How does a binder hold a surface that offers both polar backbone and greasy side chains? That is the problem at this site on an anti-sigma regulatory factor, a Ser/Thr protein kinase from Nonomuraea. A strand presents hydrogen-bonding groups that demand precise alignment, while the neighbouring helices and loop mix hydrophobic residues with charged ones.

Here is the target: MTWSFTRADARHLRRSLATHVAGRGLSGVRCAEFVLAVHEGVMNVVEHGGGAGRVRLWRARHLLCCEISDGGPGIPTQCLDRAGMPGPDGECGRGLWLMDQLTDTVTVTSGLQGTVIQISVRLPA

And here is our starting nanobody: QVQLQESGGGLVQAGGSLRLSCAASGSISRSDFMGWYRQAPGKEREFVAAISRGNLRIYADSVKGRFTISRDNAKNTVYLQMNSLKPEDTAVYYCAVIGLGPPSDQYWGQGTQVTVSS

In silico complex, binder last:
């Protein structure tokens, strides 16, 4: 399942995402946590990555996976210090930290062709 | 006093693999991120990969799918598995440790040479 989004869509995307995640094997607190993690990724794109992006949600066996991508300039320099690491003052570092805390894996790839954030959680048995 | 001990560099043929290691020792108060940078002759230092204490991994697009970063929090050690190496990966690879917060802490290794021959 795939959505394109802009800044105007971000709040509506969060509500729509909650419905689709609940239908794919997460419920209660785990559903809310995953949706929050995806929302933080979307807000990274909206506020720091170029303002428009794409979210893809799918299930792979025992994993619920989500990919947030944009075609912008990559992870904004404001999220990274001048050496290219997540910055100490963390303008978007808190969002990345929160995704890390709420999900089982987070992978970020960034470069001239944009940013891809991939997150996953293990589904309950 | 903080020391970063890098190892695993060397000479390898294109298509080959190397695994870099970096152990942090001494009075490190925080290690929120550990990672790798590289600098080829005549070029600026560039970001390669970083990993949080948790499950967050960040890669430069140029190494996606070929390099894998991991860490052992108990040993304050970060690893970089480099597969499908290309001559363009030839550089000095620097380990970095970053503690987030005011003030931030940043520590750098001395570097280890990776040379990929055609």
């Amino acid at each position: 399942m795939t959505w394109s989004f802009t800044r105007a869509d971000a709040r509506h995307l969060r509500r729509s995402l909650a419905t689709h995640v609940a239908g794919r094997g997460l419920s209660g607190v785990r559903c809310a946590e995953f949706v929050l993690a995806v929302h933080e990724g979307v807000m990274n794109v909206v506020e720091h990555g170029g303002g428009a992006g794409r979210v893809r949600l799918w299930r792979a066996r025992h994993l619920l996976c989500c990919e947030i991508s944009d075609g912008g300039p990559g992870i904004p320099t404001q999220c990274l210090d001048r050496a290219g690491m997540p910055g100490p003052d963390g303008e978007c570092g808190r969002g990345l930290w929160l995704m890390d805390q709420l999900t089982d894996t987070v992978t970020v790839t960034s470069g001239l062709q944009g940013t891809v954030i991939q997150i996953s959680v293990r589904l309950p048995a | 006093q903080v020391q970063l001990q890098e190892s695993g560099g060397g000479l390898v043929q294109a298509g080959g693999s190397l695994r870099l290691s970096c152990a942090a020792s001494g009075s490190i108060s925080r290690s929120d991120f550990m990672g790798w940078y590289r600098q080829a002759p005549g070029k600026e230092r560039e970001f390669v990969a970083a990993i949080s204490r948790g499950n967050l991994r960040i890669y430069a697009d140029s190494v996606k799918g070929r390099f894998t970063i991991s860490r052992d929090n108990a040993k304050n050690t970060v690893y970089l598995q480099m597969n499908s190496l290309k001559p363009e990966d030839t550089a000095v690879y620097y380990c970095a440790v970053i503690g987030l917060g005011p003030p931030s802490d940043q520590y750098w290794g001395q570097g280890t040479q990776v040379t990929v021959s055609s």

Numbering runs sequentially along each chain, without an antibody scheme. All the structures and outcomes are computed predictions, judged at the interface, and none is measured.

At the start, the binder's CDR2 pairs backbone to backbone with target Val106, Val108 and Ser110, while CDR1 and CDR3 rest on the target loop around Pro86. Each step alters the parent sequence, meaning the best design so far.

We begin with Phe33Pro in CDR1 and Asn55Lys in CDR2. Phe33 rests on target Pro86, and Asn55 hydrogen-bonds to target Asp100, Asp104 and Val106. The variant ranks far lower, with no reliable docking. Proline may distort the backbone, or lysine may not fit the polar niche, and we cannot separate the two.

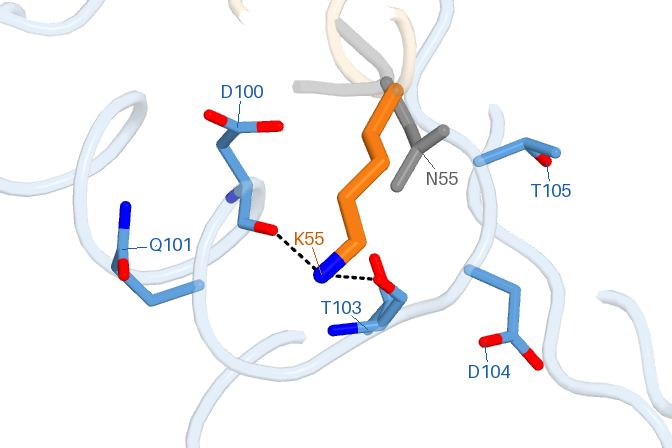
Asn55Lys is shown with the old side chain gray, the new one orange, and target residues, including Asp100 and Asp104, blue. These views use one predicted model apiece and draw its polar contacts as dashes; the text counts only contacts that most of the models share.

Next come Leu56Met in CDR2 and Pro103Gly in CDR3. Leu56 lies against target Asp100 and Val106, while Pro103 has no steady partner. This pair comes out ahead in the prediction and becomes the parent sequence. Met56 additionally reaches target Leu96 and Met99, and Gly103 grazes target Gly84. The binder shifts, gaining contact with target Thr77 and Leu80. Methionine's longer, flexible chain probably suits this hydrophobic recess, though glycine's freedom may also help.

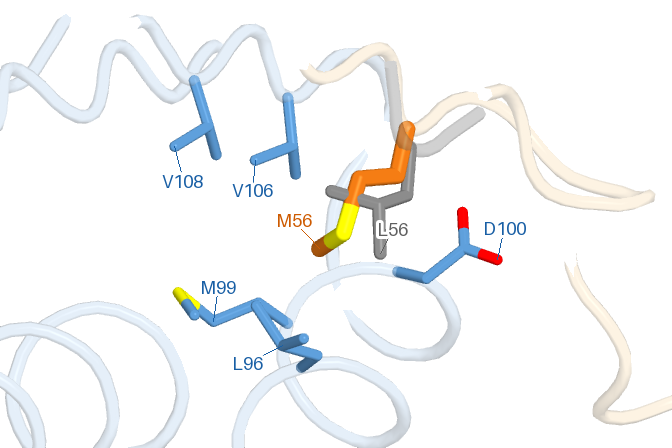
Leu56Met is shown among target Leu96, Met99, Asp100 and Val106.

Now we combine Met56Leu with Gln106Glu in CDR3. Met56 occupies that recess, and Gln106 brushes target Leu80, Arg82 and Ala83. The result is a poorer predicted binder. Leu56 no longer reaches target Leu96 or Met99, the binder shifts back toward target Met85, and Glu106 stays peripheral. This supports a role for methionine, although the added charge clouds the comparison.

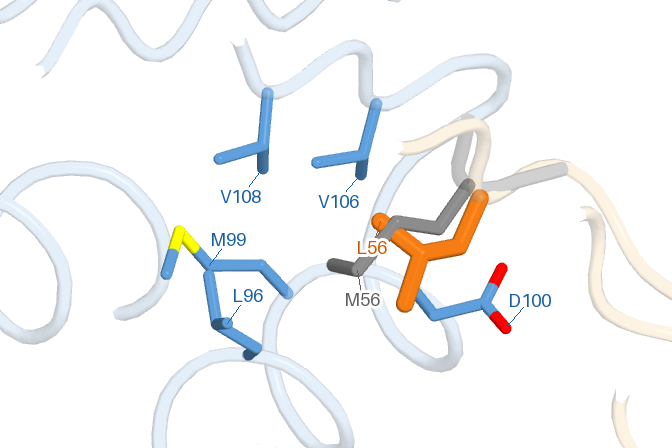
Met56Leu appears beside target Leu96, Met99, Asp100 and Val106.

Take Tyr59Asn in CDR2 with Leu100Ile in CDR3. Tyr59 covers target Thr107 while its backbone pairs with the strand, and Leu100 touches target Gly93. The design ranks lower. Asn59 preserves the pairing but loses the threonine contact, and Ile100 meets target Pro88 instead. Losing the ring's broad surface is one plausible cost.

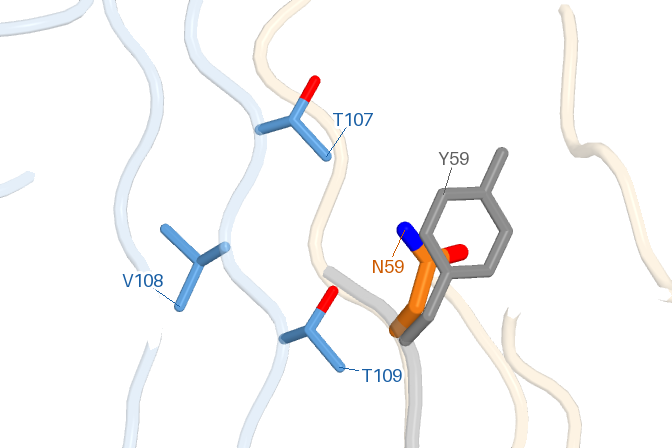
Tyr59Asn is drawn with target Thr107, Val108 and Thr109.

The next step makes Leu100Tyr and Ser104Asn, both in CDR3. Leu100 sits on target Gly93, and Ser104 skims target Gly84. This one comes out behind in the prediction. Tyr100 reaches target Gly87, Pro88 and Trp97, and Asn104 brushes target Arg82, but contacts with target Thr77 and Met99 disappear. Accommodating the ring may loosen the fit elsewhere.

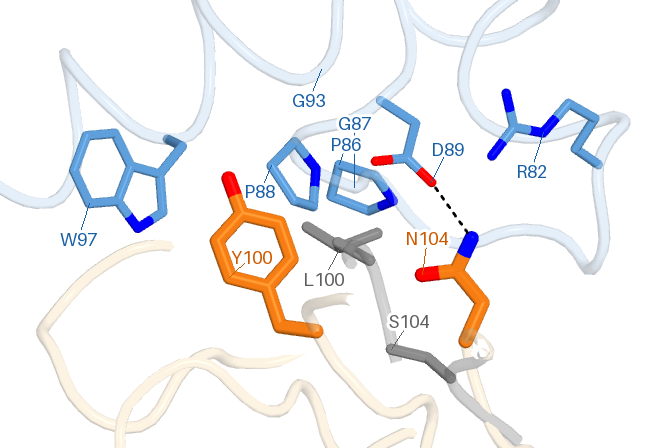
Leu100Tyr and Ser104Asn are shown near target Arg82, Pro88 and Trp97, with the old binder laid onto the new pose.

What about Met56Tyr alone? The methionine contacts target Leu96, Met99, Asp100 and Val106. Tyrosine ranks far lower, and the binder cannot be placed with confidence. A rigid ring with a polar tip is probably too much for a recess that accepts a flexible chain.

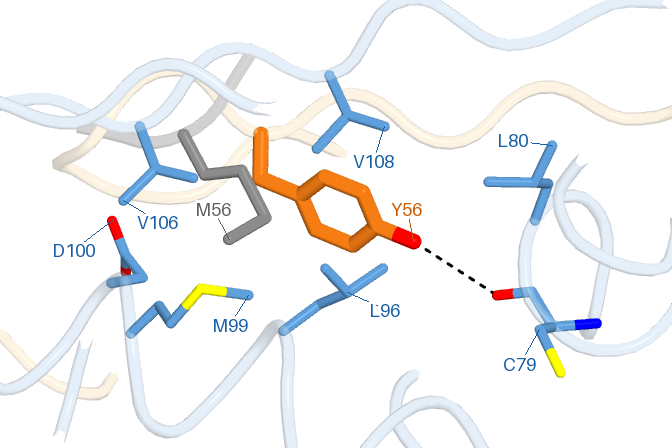
Met56Tyr is shown with target Leu80, Leu96, Met99 and Val106.

Back in CDR3, we try Pro102Arg and Ser104Arg. The old residues only graze target Pro86 and Gly84, respectively. The prediction is about level, so the parent sequence stays. Neither arginine finds a steady partner, which suggests that both charges remain in solvent.

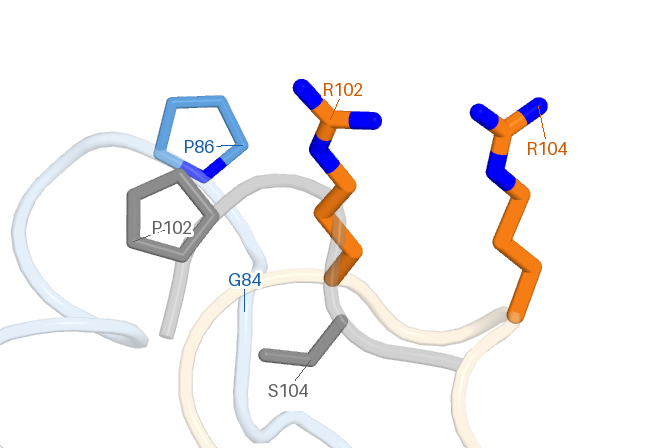
Pro102Arg and Ser104Arg appear with target Gly84 and Pro86.

Now Pro102Arg comes with Gly54Leu in CDR2. Gly54 lightly touches target Asp100, as Pro102 does target Pro86. The variant ranks about the same and is not kept. Leu54 rests against target Asp100 and Gln101, Arg102 has no steady contact, and binder Met56 loses target Met99. The gains and losses may cancel.

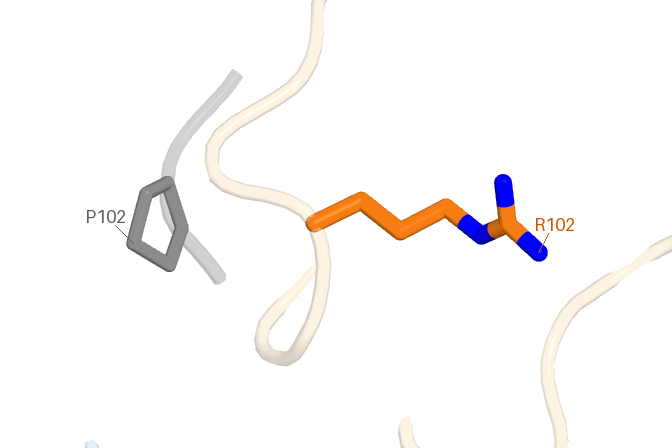
Pro102Arg is shown with the old binder laid onto the new pose and no target residue close enough to draw.

Consider Ile98Trp in CDR3, where the isoleucine leans on target Leu80. It gives a poorer predicted binder. Trp98 meets target Met85 instead, and the binder shifts, giving up contacts with target Thr77, Leu80 and Met99. The bulky indole seems to push the interface out of its earlier arrangement.

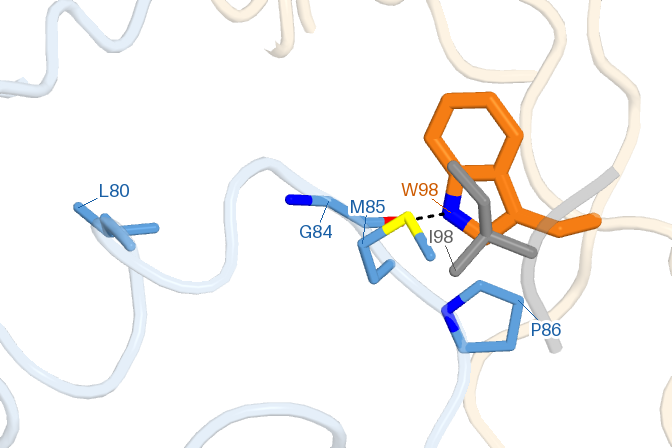
Ile98Trp is drawn beside target Leu80, Gly84, Met85 and Pro86.

Along CDR2, we make Asn55Gln and Tyr59Ser. Asn55 hydrogen-bonds to the backbone of target Asp104, and Tyr59 lies over target Thr107. The pair falls far behind in the prediction, with no dependable binding arrangement. Glutamine's extra carbon may misplace the amide, while serine removes the ring, so both ends of the pairing could suffer.

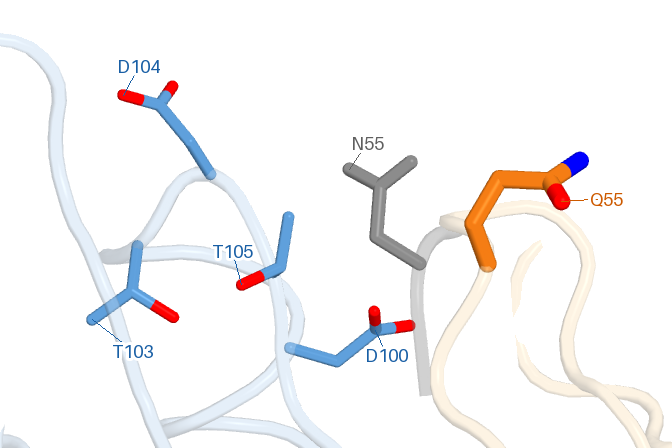
Asn55Gln appears with target Asp100, Thr103, Asp104 and Thr105.

Next are Leu100Ile and Gln106Asp. Leu100 contacts target Gly93, while Gln106 skims target Leu80, Arg82 and Ala83. This design ranks lower. Neither new residue holds a steady contact. Isoleucine's earlier branching and aspartate's shorter reach could each draw CDR3 away from the surface.

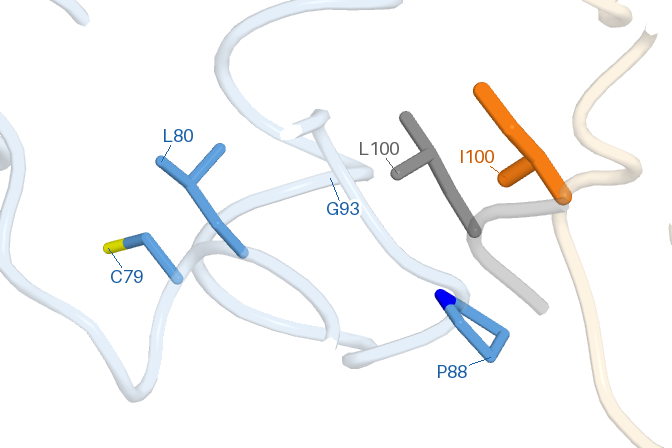
Leu100Ile is shown near target Cys79, Leu80, Pro88 and Gly93.

We then pair Tyr59Asp with Gly101Pro in CDR3. Tyr59 covers target Thr107, and Gly101 brushes target Gly84. The variant is a poorer predicted binder. Asp59 keeps the backbone bonds but loses the threonine, while Pro101 remains marginal, although binder Ser31 gains target Trp97. Every replacement of Tyr59 has accompanied a setback, suggesting that its ring matters, but none comes alone.

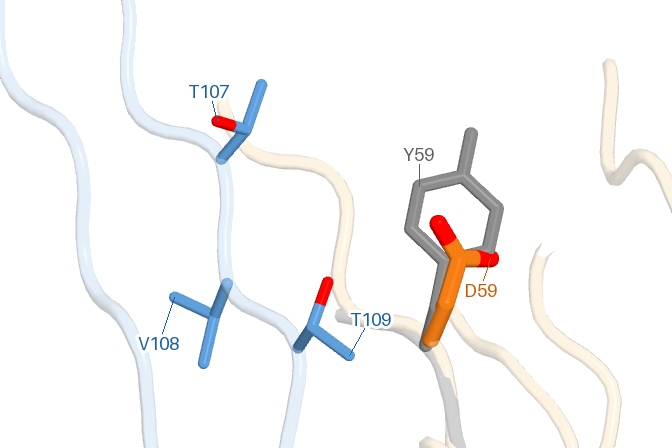
Tyr59Asp is drawn against target Thr107, Val108 and Thr109.

Now take Gly101Phe by itself, replacing the glycine that just reaches target Gly84. It ranks higher and becomes the parent sequence. Phe101 settles against target Arg94 and Trp97, although binder Phe33 and Ile98 lose target Leu80. The credit belongs to this change, probably because a flat ring can bury surface against both an indole and an arginine side chain.

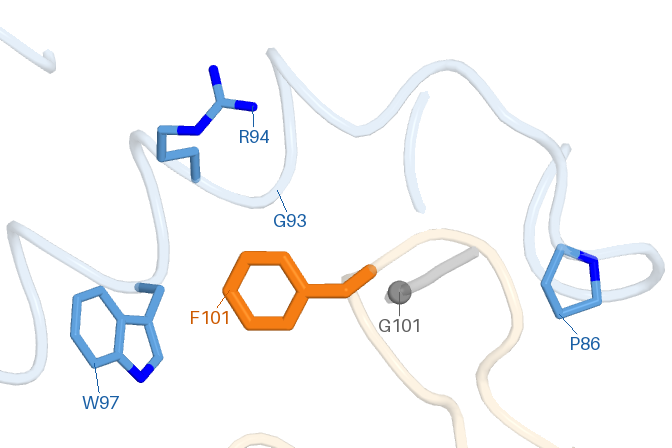
Gly101Phe appears with target Pro86, Gly93, Arg94 and Trp97.

Phe101Trp enlarges the ring that lies on target Arg94 and Trp97. The two designs come out roughly even in the prediction, and phenylalanine stays. Trp101 has the same partners, so the smaller ring apparently covers the useful surface already.

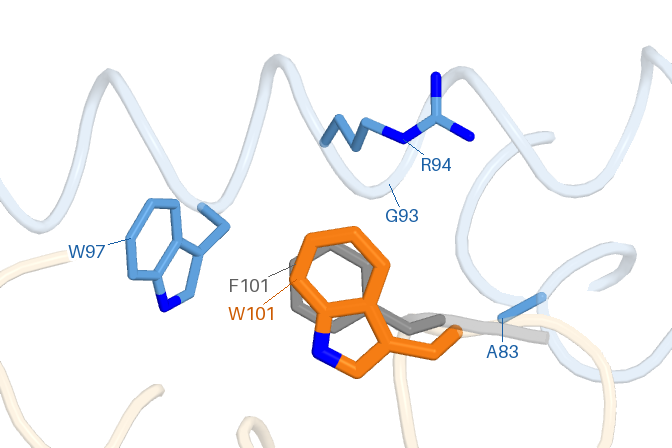
Phe101Trp is shown beside target Ala83, Gly93, Arg94 and Trp97.

On either side of Phe101, we make Leu100Ile and Pro102Arg. In this parent sequence, Leu100 touches target Gly93, Leu96 and Trp97, and Pro102 touches target Gly87 and Pro88. The result is a better predicted binder, and both changes carry forward. Ile100 holds target Gly93 and Trp97, while Arg102 lies along target Pro86 and Gly87. Binder Phe33 and Ile98 regain target Leu80, and framework Tyr37 moves its hydrogen bond to target Asp81. Both changes appeared earlier in variants that brought no gain. Phe101 may have repositioned the loop to suit them, though their companion changes also differed.

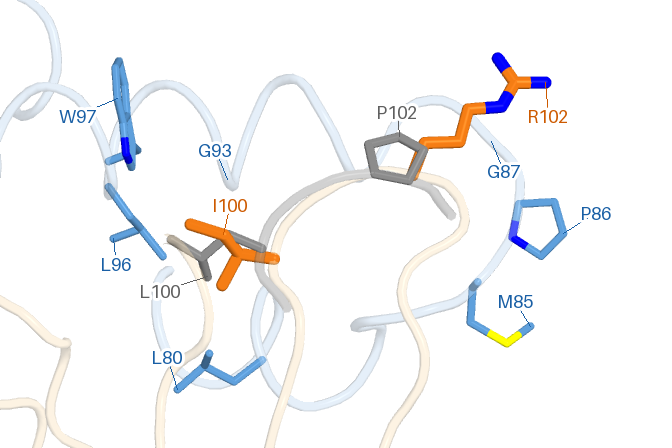
Leu100Ile and Pro102Arg are drawn with target Pro86, Gly87, Gly93 and Trp97.

In CDR2, we try Ser52Arg and Arg57Gly. Ser52 hydrogen-bonds to target Asp100, and the backbone of Arg57 pairs with target Val106 and Val108. The variant ranks far lower and has no trustworthy docking. Arginine may be too long for serine's place despite the nearby negative charge, and glycine may make the strand too flexible.

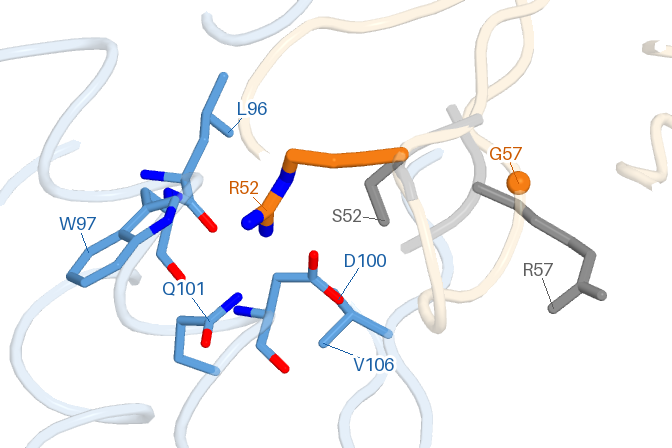
Ser52Arg and Arg57Gly are shown near target Trp97, Asp100 and Val106, with the variant laid onto the earlier design's pose.

Another step joins Ile58Phe in CDR2 to Ile100Met. Ile58 nestles among target Pro76, Leu80 and Val108, while Ile100 meets target Gly93 and Trp97. This design comes out far behind in the prediction. The binder shifts, with Phe58 turning toward target Met85, Pro86 and Leu96, and Met100 trading target Gly93 for Pro88. The hydrogen bond to target Asp81 is lost. Crowding by the ring is a likely cause, though methionine may contribute.

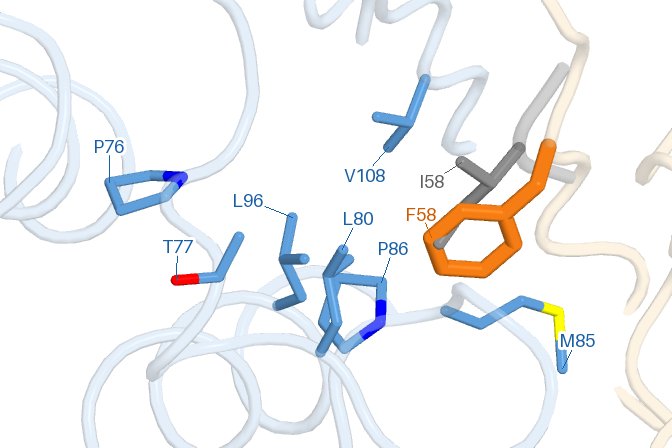
Ile58Phe appears among target Pro76, Leu80, Met85, Leu96 and Val108.

Then there is Ile58Tyr alone, at the same spot between target Pro76, Leu80 and Val108. It is a far poorer predicted binder, with no reliable placement. Both aromatic replacements are consistent with a space sized for a compact aliphatic side chain.

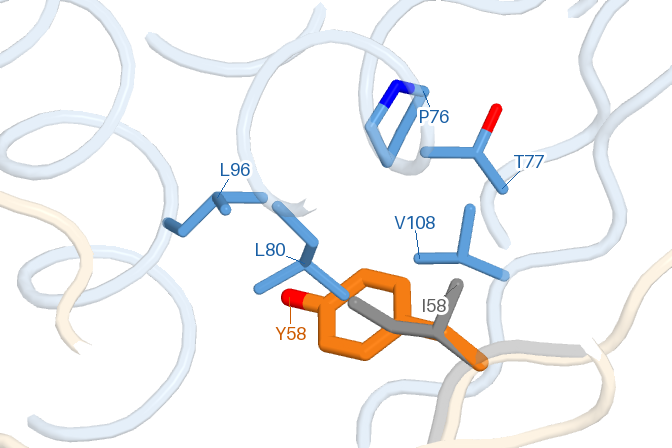
Ile58Tyr is shown near target Pro76, Leu80 and Val108, with the variant laid onto the earlier design's pose.

The best design overall therefore carries Leu56Met, Leu100Ile, Gly101Phe, Pro102Arg and Pro103Gly. It ranks far higher than the start, and its interface is predicted with confidence.

Here is its sequence: QVQLQESGGGLVQAGGSLRLSCAASGSISRSDFMGWYRQAPGKEREFVAAISRGNMRIYADSVKGRFTISRDNAKNTVYLQMNSLKPEDTAVYYCAVIGIFRGSDQYWGQGTQVTVSS

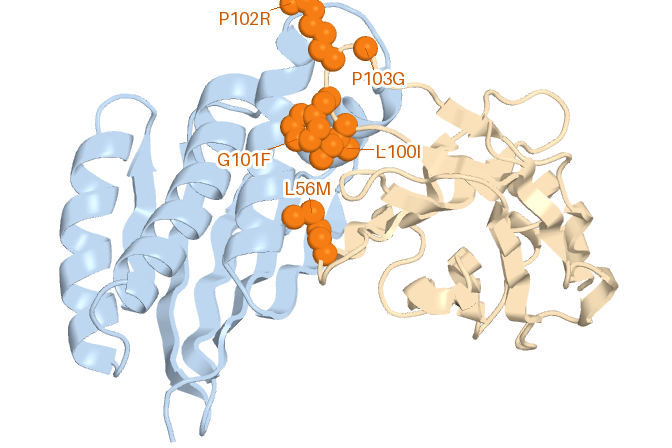
The whole final complex is shown with the target pale blue, the binder pale orange, and side chains that differ from the start as orange spheres.

So what does this target want? The predictions favor a binder whose CDR2 backbone pairs with the target strand from Val106 to Ser110. Around that pairing, they favor short polar side chains at binder Ser52 and Asn55, flexible Met56 in the hydrophobic recess, compact Ile58, and the Tyr59 ring over target Thr107.

In CDR3 they favor an aromatic residue at 101 against target Arg94 and Trp97, with Ile100 and Arg102 together flanking phenylalanine. Hydrophobic binder residues Phe33, Phe47 and Ile98 gather around target Leu80. The predictions argue against large rings at binder positions 56, 58 and 98 and, less directly, against lengthening 52 or 55 or shrinking 59. Extra bulk fares best where it reaches open target surface and leaves the strand pairing in place.